# Nanobody variants against Staphylococcus aureus TcaA

The target was the teicoplanin resistance associated membrane protein TcaA.

Target sequence: MKNKLIEFFAGYSLANNAAFNQSDFDFVSSYIKKGSSFYDDVKKRVSKGSLMMISSPQIIDAEKHGDKITATVRLINENGKQVDKEYELEQGSQDRLQLIKTSEK

Starting nanobody, numbered sequentially: EVQLVESGGGVVQPGGSLRLSCVASRITFEMSPMAWYRQTPGNQRDWLATITTSGSRLYADSVKGRFTVSRDNAKNTVYLQMNSLRPEDTALYYCRDGNFFYWGQGTLVTVSS

Co-folded model of the target and the binder:
């Protein structure tokens, strides 16, 4: 599980930052569950240029409860500050991971 | 089972060109960004390029201007056009969907005089 999360957040961070830098939500859309409030929030932020950046993601902790995974990720944000964020993910068919929620600590 | 089949690798002189292909099956290709990676012995896989479902592209600095990624959604295929090849481009090349943990066998590119 931890190796899958490391790969997911490496891909997600690259995709997220590309989406904001190029104003194209399609870079990140598949990483987030369509229909979640987080999906709509990120799409809106990208369209408005309301930056949300992720650099150097490090998995600090993760727990799995059924198909839900909660991960604490240490990262560098758009202001250059190290922060810890909590992410909720859903594991779907074919081991696909998608974000459904994030919260700051 | 997700299957990714890379092809088009070979031996080429410095300055030469190759076009790699990646055919994907059993994934929702039209809904997924696709990416190319390469790996040299003893090293981690390095990201090279990403293409979105709408055709937007992103490149690593090491290949920007020399490599072009493209896709054909009707054929579930992603391509990597590699121009101005250098000996340091010698590697095993892989494609993948960033959301899945599947790696194919890759296709070997050797650039040597």
């Amino acid at each position: 599980m931890k190796n899958k999360l490391i790969e997911f957040f490496a891909g997600y961070s690259l995709a997220n930052n590309a989406a904001f830098n190029q104003s194209d939500f399609d870079f990140v859309s598949s990483y987030i569950k369509k229909g979640s409030s987080f999906y709509d929030d990120v799409k809106k932020r990208v369209s408005k240029g309301s930056l949300m950046m992720i650099s150097s993601p490090q998995i600090i902790d993760a727990e799995k409860h059924g198909d839900k995974i909660t991960a604490t990720v240490r990262l560098i944000n758009e202001n250059g500050k190290q922060v810890d964020k909590e992410y909720e993910l859903e594991q779907g068919s074919q081991d696909r991971l998608q974000l459904i929620k994030t919260s700051e600590k | 089972e997700v299957q990714l089949v890379e092809s088009g690798g070979g031996v080429v002189q410095p300055g030469g060109s190759l076009r790699l292909s990646c055919v994907a099956s059993r994934i929702t290709f039209e809904m997924s960004p696709m990416a190319w990676y390469r790996q040299t012995p003893g090293n981690q896989r390095d990201w090279l390029a990403t293409i979105t479902t709408s055709g937007s592209r992103l490149y690593a600095d090491s290949v920007k201007g020399r490599f072009t990624v493209s896709r054909d959604n009707a054929k579930n295929t992603v391509y990597l056009q590699m121009n101005s090849l250098r000996p340091e481009d010698t590697a095993l090349y892989y494609c993948r969907d960033g959301n899945f943990f599947y790696w194919g066998q890759g296709t070997l590119v050797t650039v040597s005089s």

All structures and binding outcomes here were computational predictions, and none was measured.

## T53P

Given T53P, the model expected improved binding. This CDR2 replacement traded a hydrogen bond to target D26 for packing against it. Binder T52 and S56 gained contacts with target D24, and binder D97 formed a salt bridge with target R96. Proline may have helped by stiffening the loop. This variant became the parent sequence.

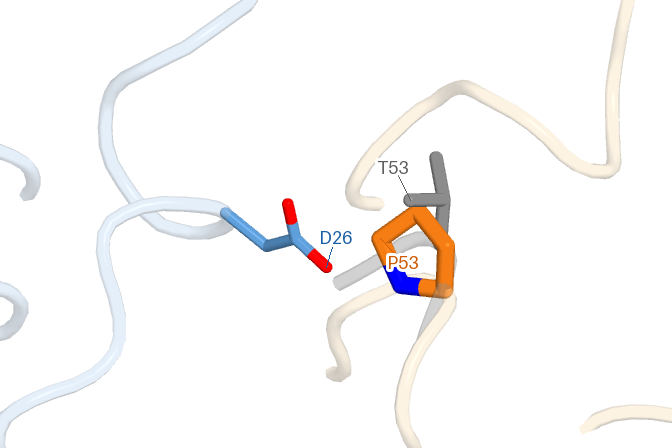
T53P beside target D26, with the old side chain gray, the new one orange and target residues blue. In every panel, a dashed line is a polar contact in that particular model; the discussion ignores those that don't recur across predictions.

## T52W+G98A

After T52W+G98A, predicted affinity was far lower. Binder T52 had sat against target D24, D26 and F27, while the backbone of G98 in CDR3 had hydrogen-bonded to target Y31. The variant could not be placed reliably. Crowding was plausible at either site.

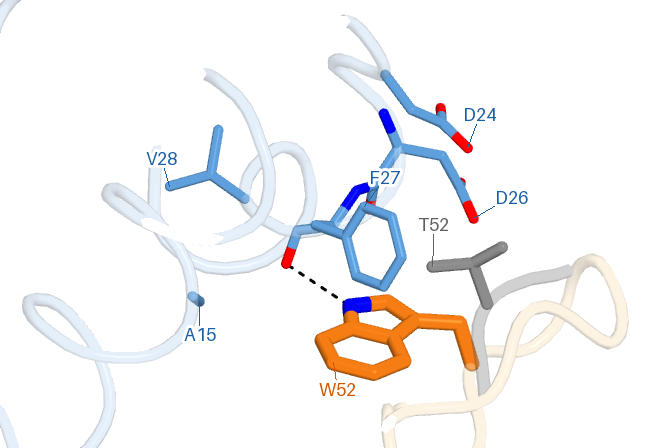
T52W with target D24, D26 and F27.

## G98P+N99D+F101G

Bearing G98P+N99D+F101G, the nanobody was predicted to bind much less strongly, and its position was uncertain. These CDR3 residues had made extensive contacts: G98 with target Y31, N99 with target F8, S30, Y31, R96 and L97, and F101 with target K4, E7, F8 and L97. Restricting the backbone, adding a charge or removing the ring could each have been responsible.

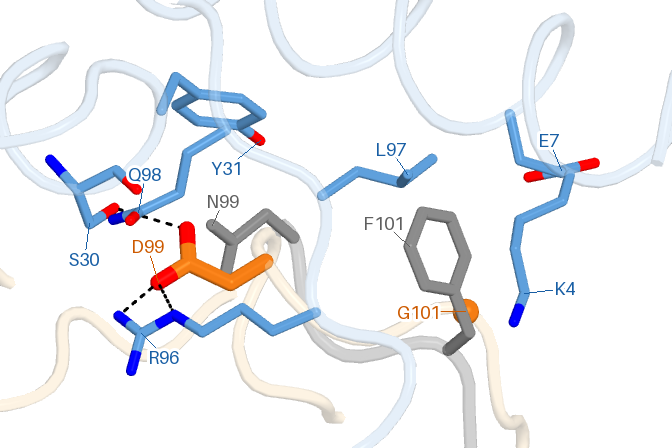
N99D and F101G with target K4, E7, S30, Y31, R96 and L97.

## R96Y+F100M

The R96Y+F100M variant was expected to bind far less avidly than the parent sequence. Binder R96 had formed a salt bridge with target E7, and binder F100 had rested against the target's own R96. No dependable complex emerged, perhaps because tyrosine could not supply the positive charge.

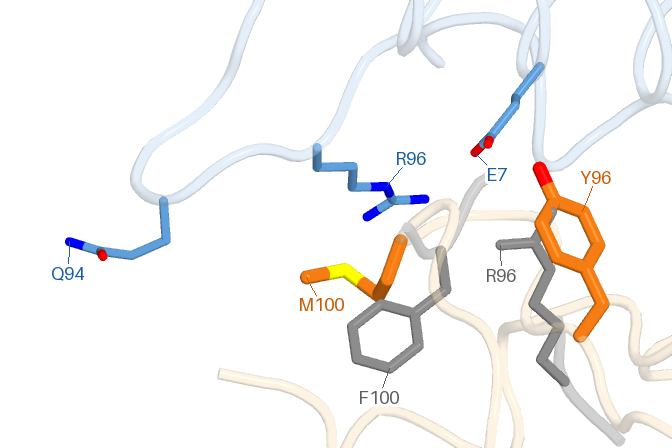
R96Y and F100M with target E7, Q94 and R96.

## M31G+P33S

Compared with the parent sequence, M31G+P33S bound tighter in the model. Neither methionine nor glycine at CDR1 position 31 held a lasting contact. Binder P33 had only grazed target D26, F27 and S30, whereas serine hydrogen-bonded to the D26 backbone. Binder Y102 also gained a bond to target D95. The new bonds or a more flexible loop may have helped, and both replacements were kept.

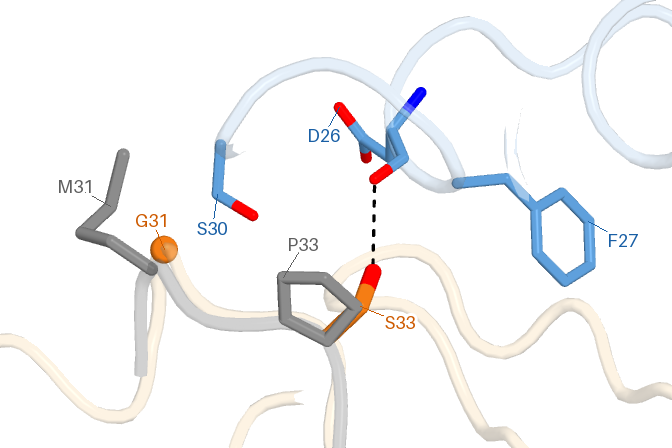
M31G and P33S near target D26, F27 and S30.

## F100R

With F100R, the model expected diminished binding. Arginine still lay against target R96, as phenylalanine had, but brought two positive charges together, a likely penalty. Binder S33 and T52 also lost their bonds to target D26 and D24, respectively.

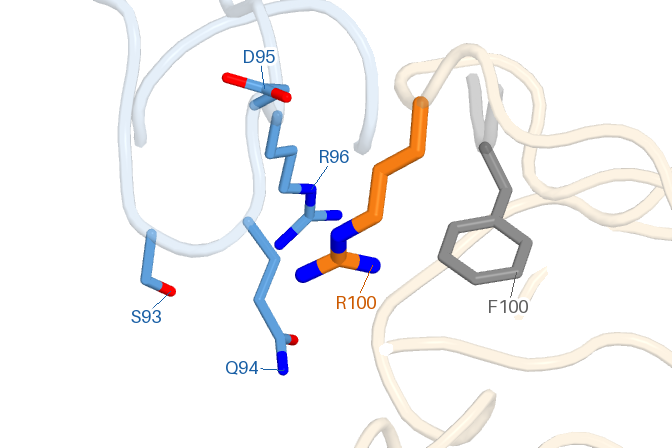
F100R with target Q94, D95 and R96.

## G98M

After G98M, computed affinity fell sharply. Methionine packed against target Y31, but glycine's backbone hydrogen bond to that residue disappeared, and CDR1 and CDR2 contacts shifted. This single replacement suggested that the loop needed glycine's small size or backbone freedom.

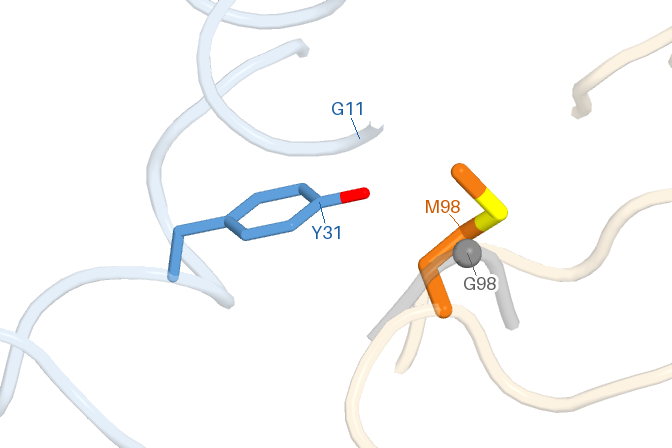
G98M with target G11 and Y31.

## S32D+T52A+S54K

Carrying S32D+T52A+S54K, the nanobody was predicted to bind more strongly. Binder position 32, previously without a stable contact, formed a salt bridge with target R96. A52 gave up threonine's bond to target D24 but stayed against D26 and F27. K54 replaced serine's bonds to those two aspartates with packing and a backbone bond to D26, without forming a salt bridge. Binder G55 gained a backbone bond to target D26 too. All three replacements entered the parent sequence.

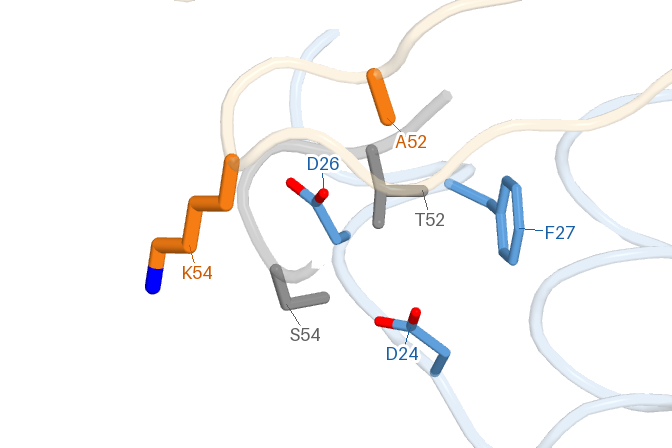
T52A and S54K with target D24, D26 and F27.

## F100L+F101Y

The F100L+F101Y variant was expected to bind about as avidly as the parent sequence. Leucine preserved the packing against target Q94 and R96, and tyrosine that against target N3, K4 and E7. Similar bulk apparently sufficed, and the parent sequence stayed unchanged.

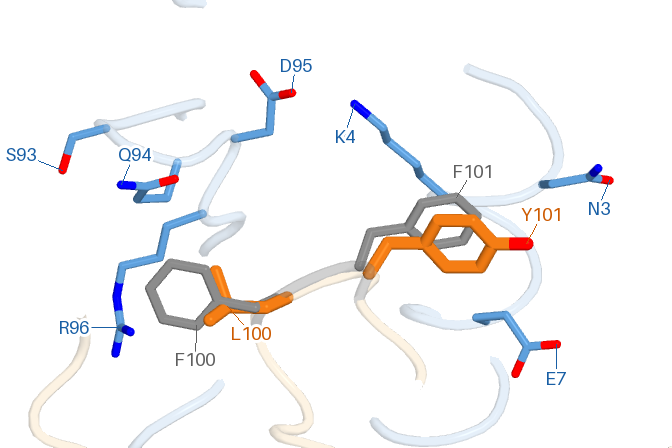
F100L and F101Y with target N3, K4, E7, Q94 and R96.

## S33M

Against the parent sequence, S33M came out weaker in the prediction. Methionine reached target A15, F27 and Y31 but lost serine's side-chain bond to target S30. Binder G55 and S56 also lost backbone bonds to target D26, so the extra packing may have come at CDR2's expense.

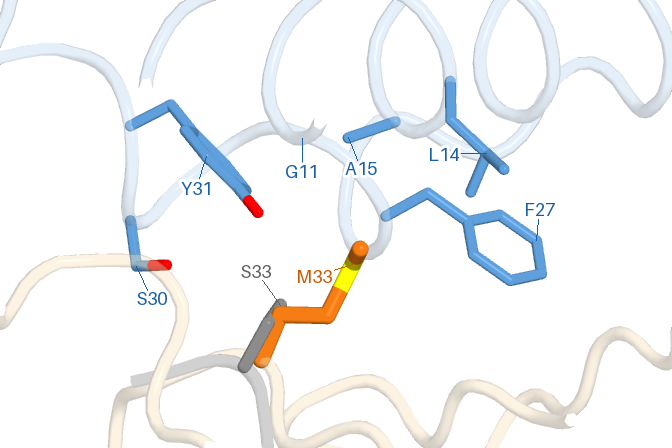
S33M with target A15, F27, S30 and Y31.

## P53V+R96Y

Given P53V+R96Y, the model expected greatly diminished binding. Valine made more contact than proline had, packing against target S30 and bonding to D26 through its backbone. Tyrosine, however, reduced the salt bridge with target E7 to a neutral hydrogen bond, which seemed the likelier cost.

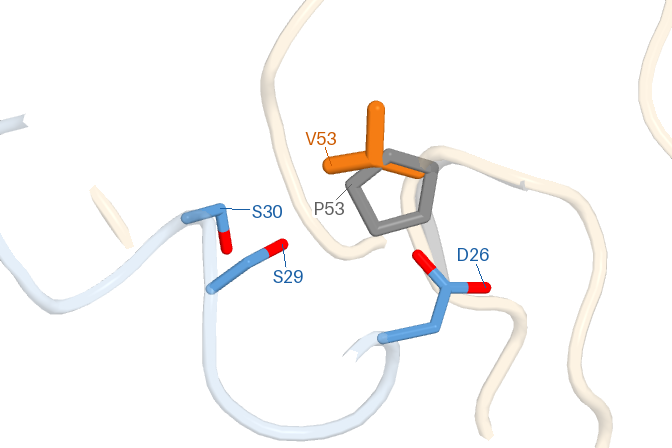
P53V with target D26, S29 and S30.

## D32N+F101I

After D32N+F101I, predicted affinity was lower. Asparagine hydrogen-bonded to target R96 where aspartate had formed a salt bridge. Isoleucine touched target K4, D95 and L97, giving up the ring's contacts with N3 and E7. Either loss could have mattered.

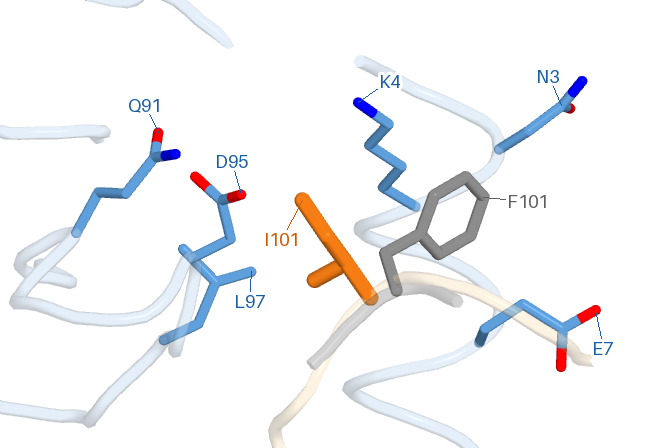
F101I with target N3, K4, E7, D95 and L97.

## P53I+R96S

Bearing P53I+R96S, the nanobody bound much less strongly in the model. Isoleucine contacted target D26 and S30 as valine had, while serine left target E7 without its salt bridge. Every variant lacking binder R96 had fared badly, pointing to that charge pair, although the arginine was never replaced alone.

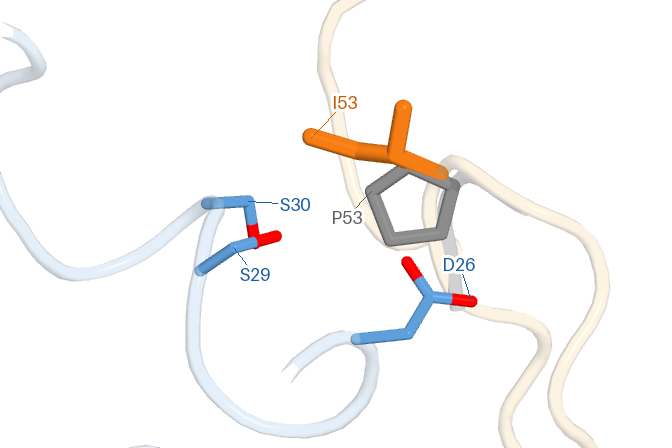
P53I with target D26, S29 and S30.

## A52T

The A52T variant was expected to bind less avidly than the parent sequence. Threonine retained alanine's packing against target D26 and F27 and added a hydrogen bond to D26, but binder G55 and S56 lost their bonds to that aspartate. In this version of CDR2, alanine probably let its neighbors approach more closely.

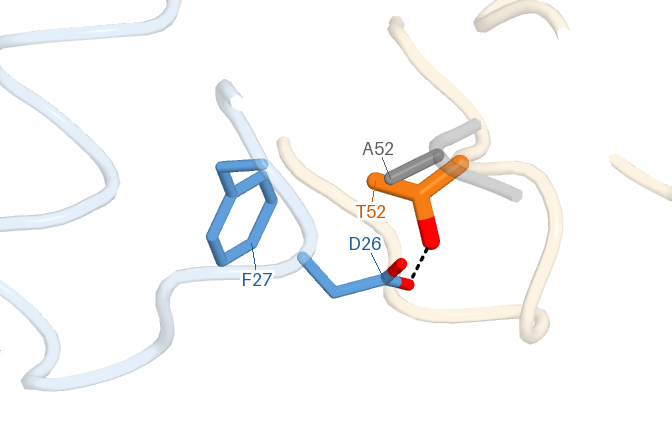
A52T with target D26 and F27.

## I27L+S56T+L58K

Relative to the parent sequence, I27L+S56T+L58K was predicted to bind far more weakly. Binder position 27 lost only a glancing contact with target Q94. T56 kept serine's contacts with target D24 and F27 but none with D26, and K58 left target L14 while touching A18 and F27. Both the broken bonds and a charge on a hydrophobic patch were plausible causes.

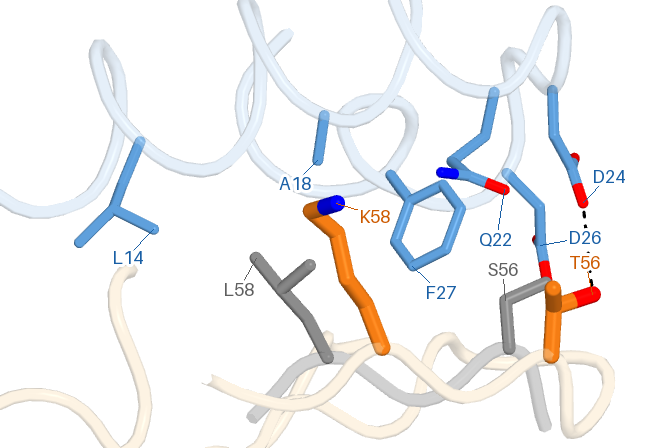
S56T and L58K with target L14, A18, D24, D26 and F27.

## S56R+G98R+F100I

With S56R+G98R+F100I, the model expected much poorer binding. Binder R56 gained a salt bridge with target D24 and a bond to Q22, but lost D26. Binder R98 contacted target S30, Y31 and L97 while bringing positive charge near target R96, and I100 lost phenylalanine's packing against target Q94 and R96. The added polar contacts apparently could not offset these costs.

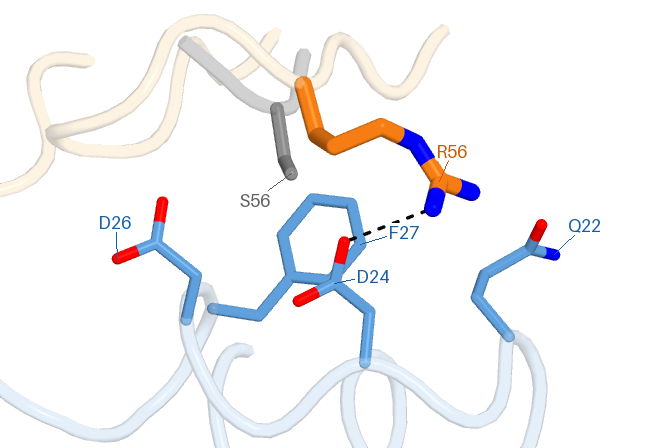
S56R with target Q22, D24, D26 and F27.

## S33H+S56L

After S33H+S56L, computed affinity was far lower. Histidine kept serine's bonds to target S30 and spread across the helix from D26 to Y31. Leucine packed against target D24 and F27 but had no hydroxyl for either aspartate. As with the other replacements of binder S56, losing the D26 bonds was a likely contributor.

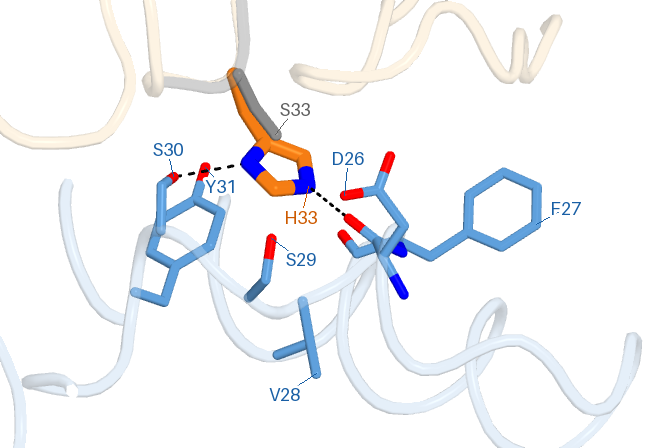
S33H with target D26, F27, S30 and Y31.

## S33L+F100R

Carrying S33L+F100R, the nanobody was predicted to bind with roughly unchanged strength. Leucine exchanged serine's side-chain bond to target S30 for packing against F27 and Y31. Arginine again placed positive charge near target R96, but also hydrogen-bonded to the target Q94 backbone. The contacts did not clearly explain why this pair was tolerated when S33M and F100R had each been unfavorable. The parent sequence was retained.

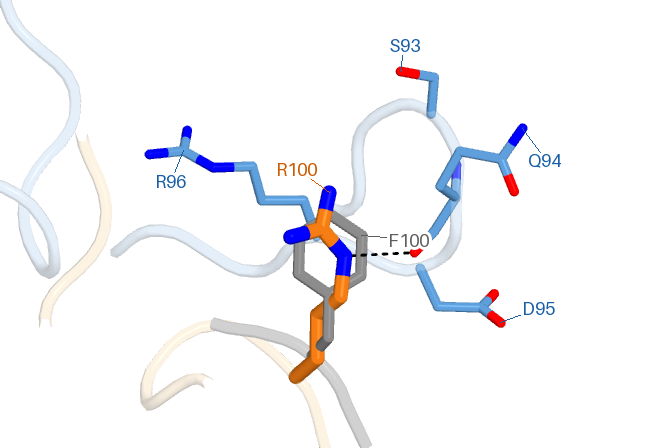
F100R with target Q94, D95 and R96.

## What the predictions favor

The best design carried M31G+S32D+P33S+T52A+T53P+S54K. It had a confidently modelled interface and was predicted to bind far better than the starting nanobody.

Final sequence: EVQLVESGGGVVQPGGSLRLSCVASRITFEGDSMAWYRQTPGNQRDWLATIAPKGSRLYADSVKGRFTVSRDNAKNTVYLQMNSLRPEDTALYYCRDGNFFYWGQGTLVTVSS

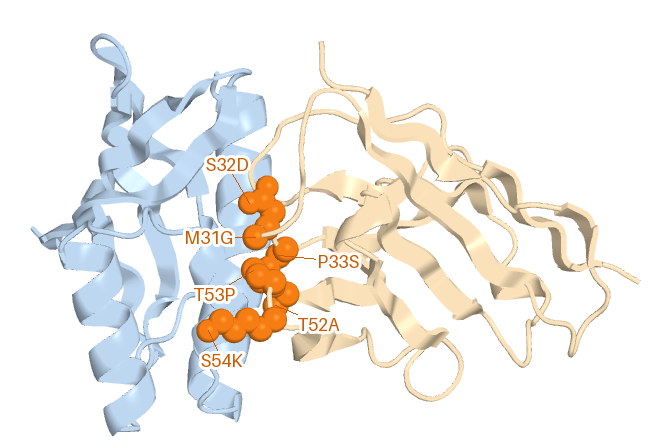
The final complex, with the target pale blue, the binder pale orange and side chains changed from the start as orange spheres.

Around target D24, D26 and F27, the predictions favored a close-fitting CDR2: alanine at binder position 52, proline at 53, and serine at 56 to hydrogen-bond with both aspartates. Target L14 and A18 were covered by hydrophobic residues, binder W47 and L58. Serine at binder position 33 suited target S30, although leucine was tolerated in one combination.

The favored designs also paired binder R96 with target E7 and binder D32 with target R96. In CDR3, they kept G98, N99 for bonds to the backbone of target S30 and L97, a sizable nonpolar residue at 100 against target Q94 and R96, and an aromatic ring at 101 against target N3, K4 and E7.

The predictions argued against replacing G98, breaking either salt bridge or disturbing the bonds to target D26, and more tentatively against positive charge near target R96. Several of these preferences rested on combined replacements, so their individual weights remained uncertain.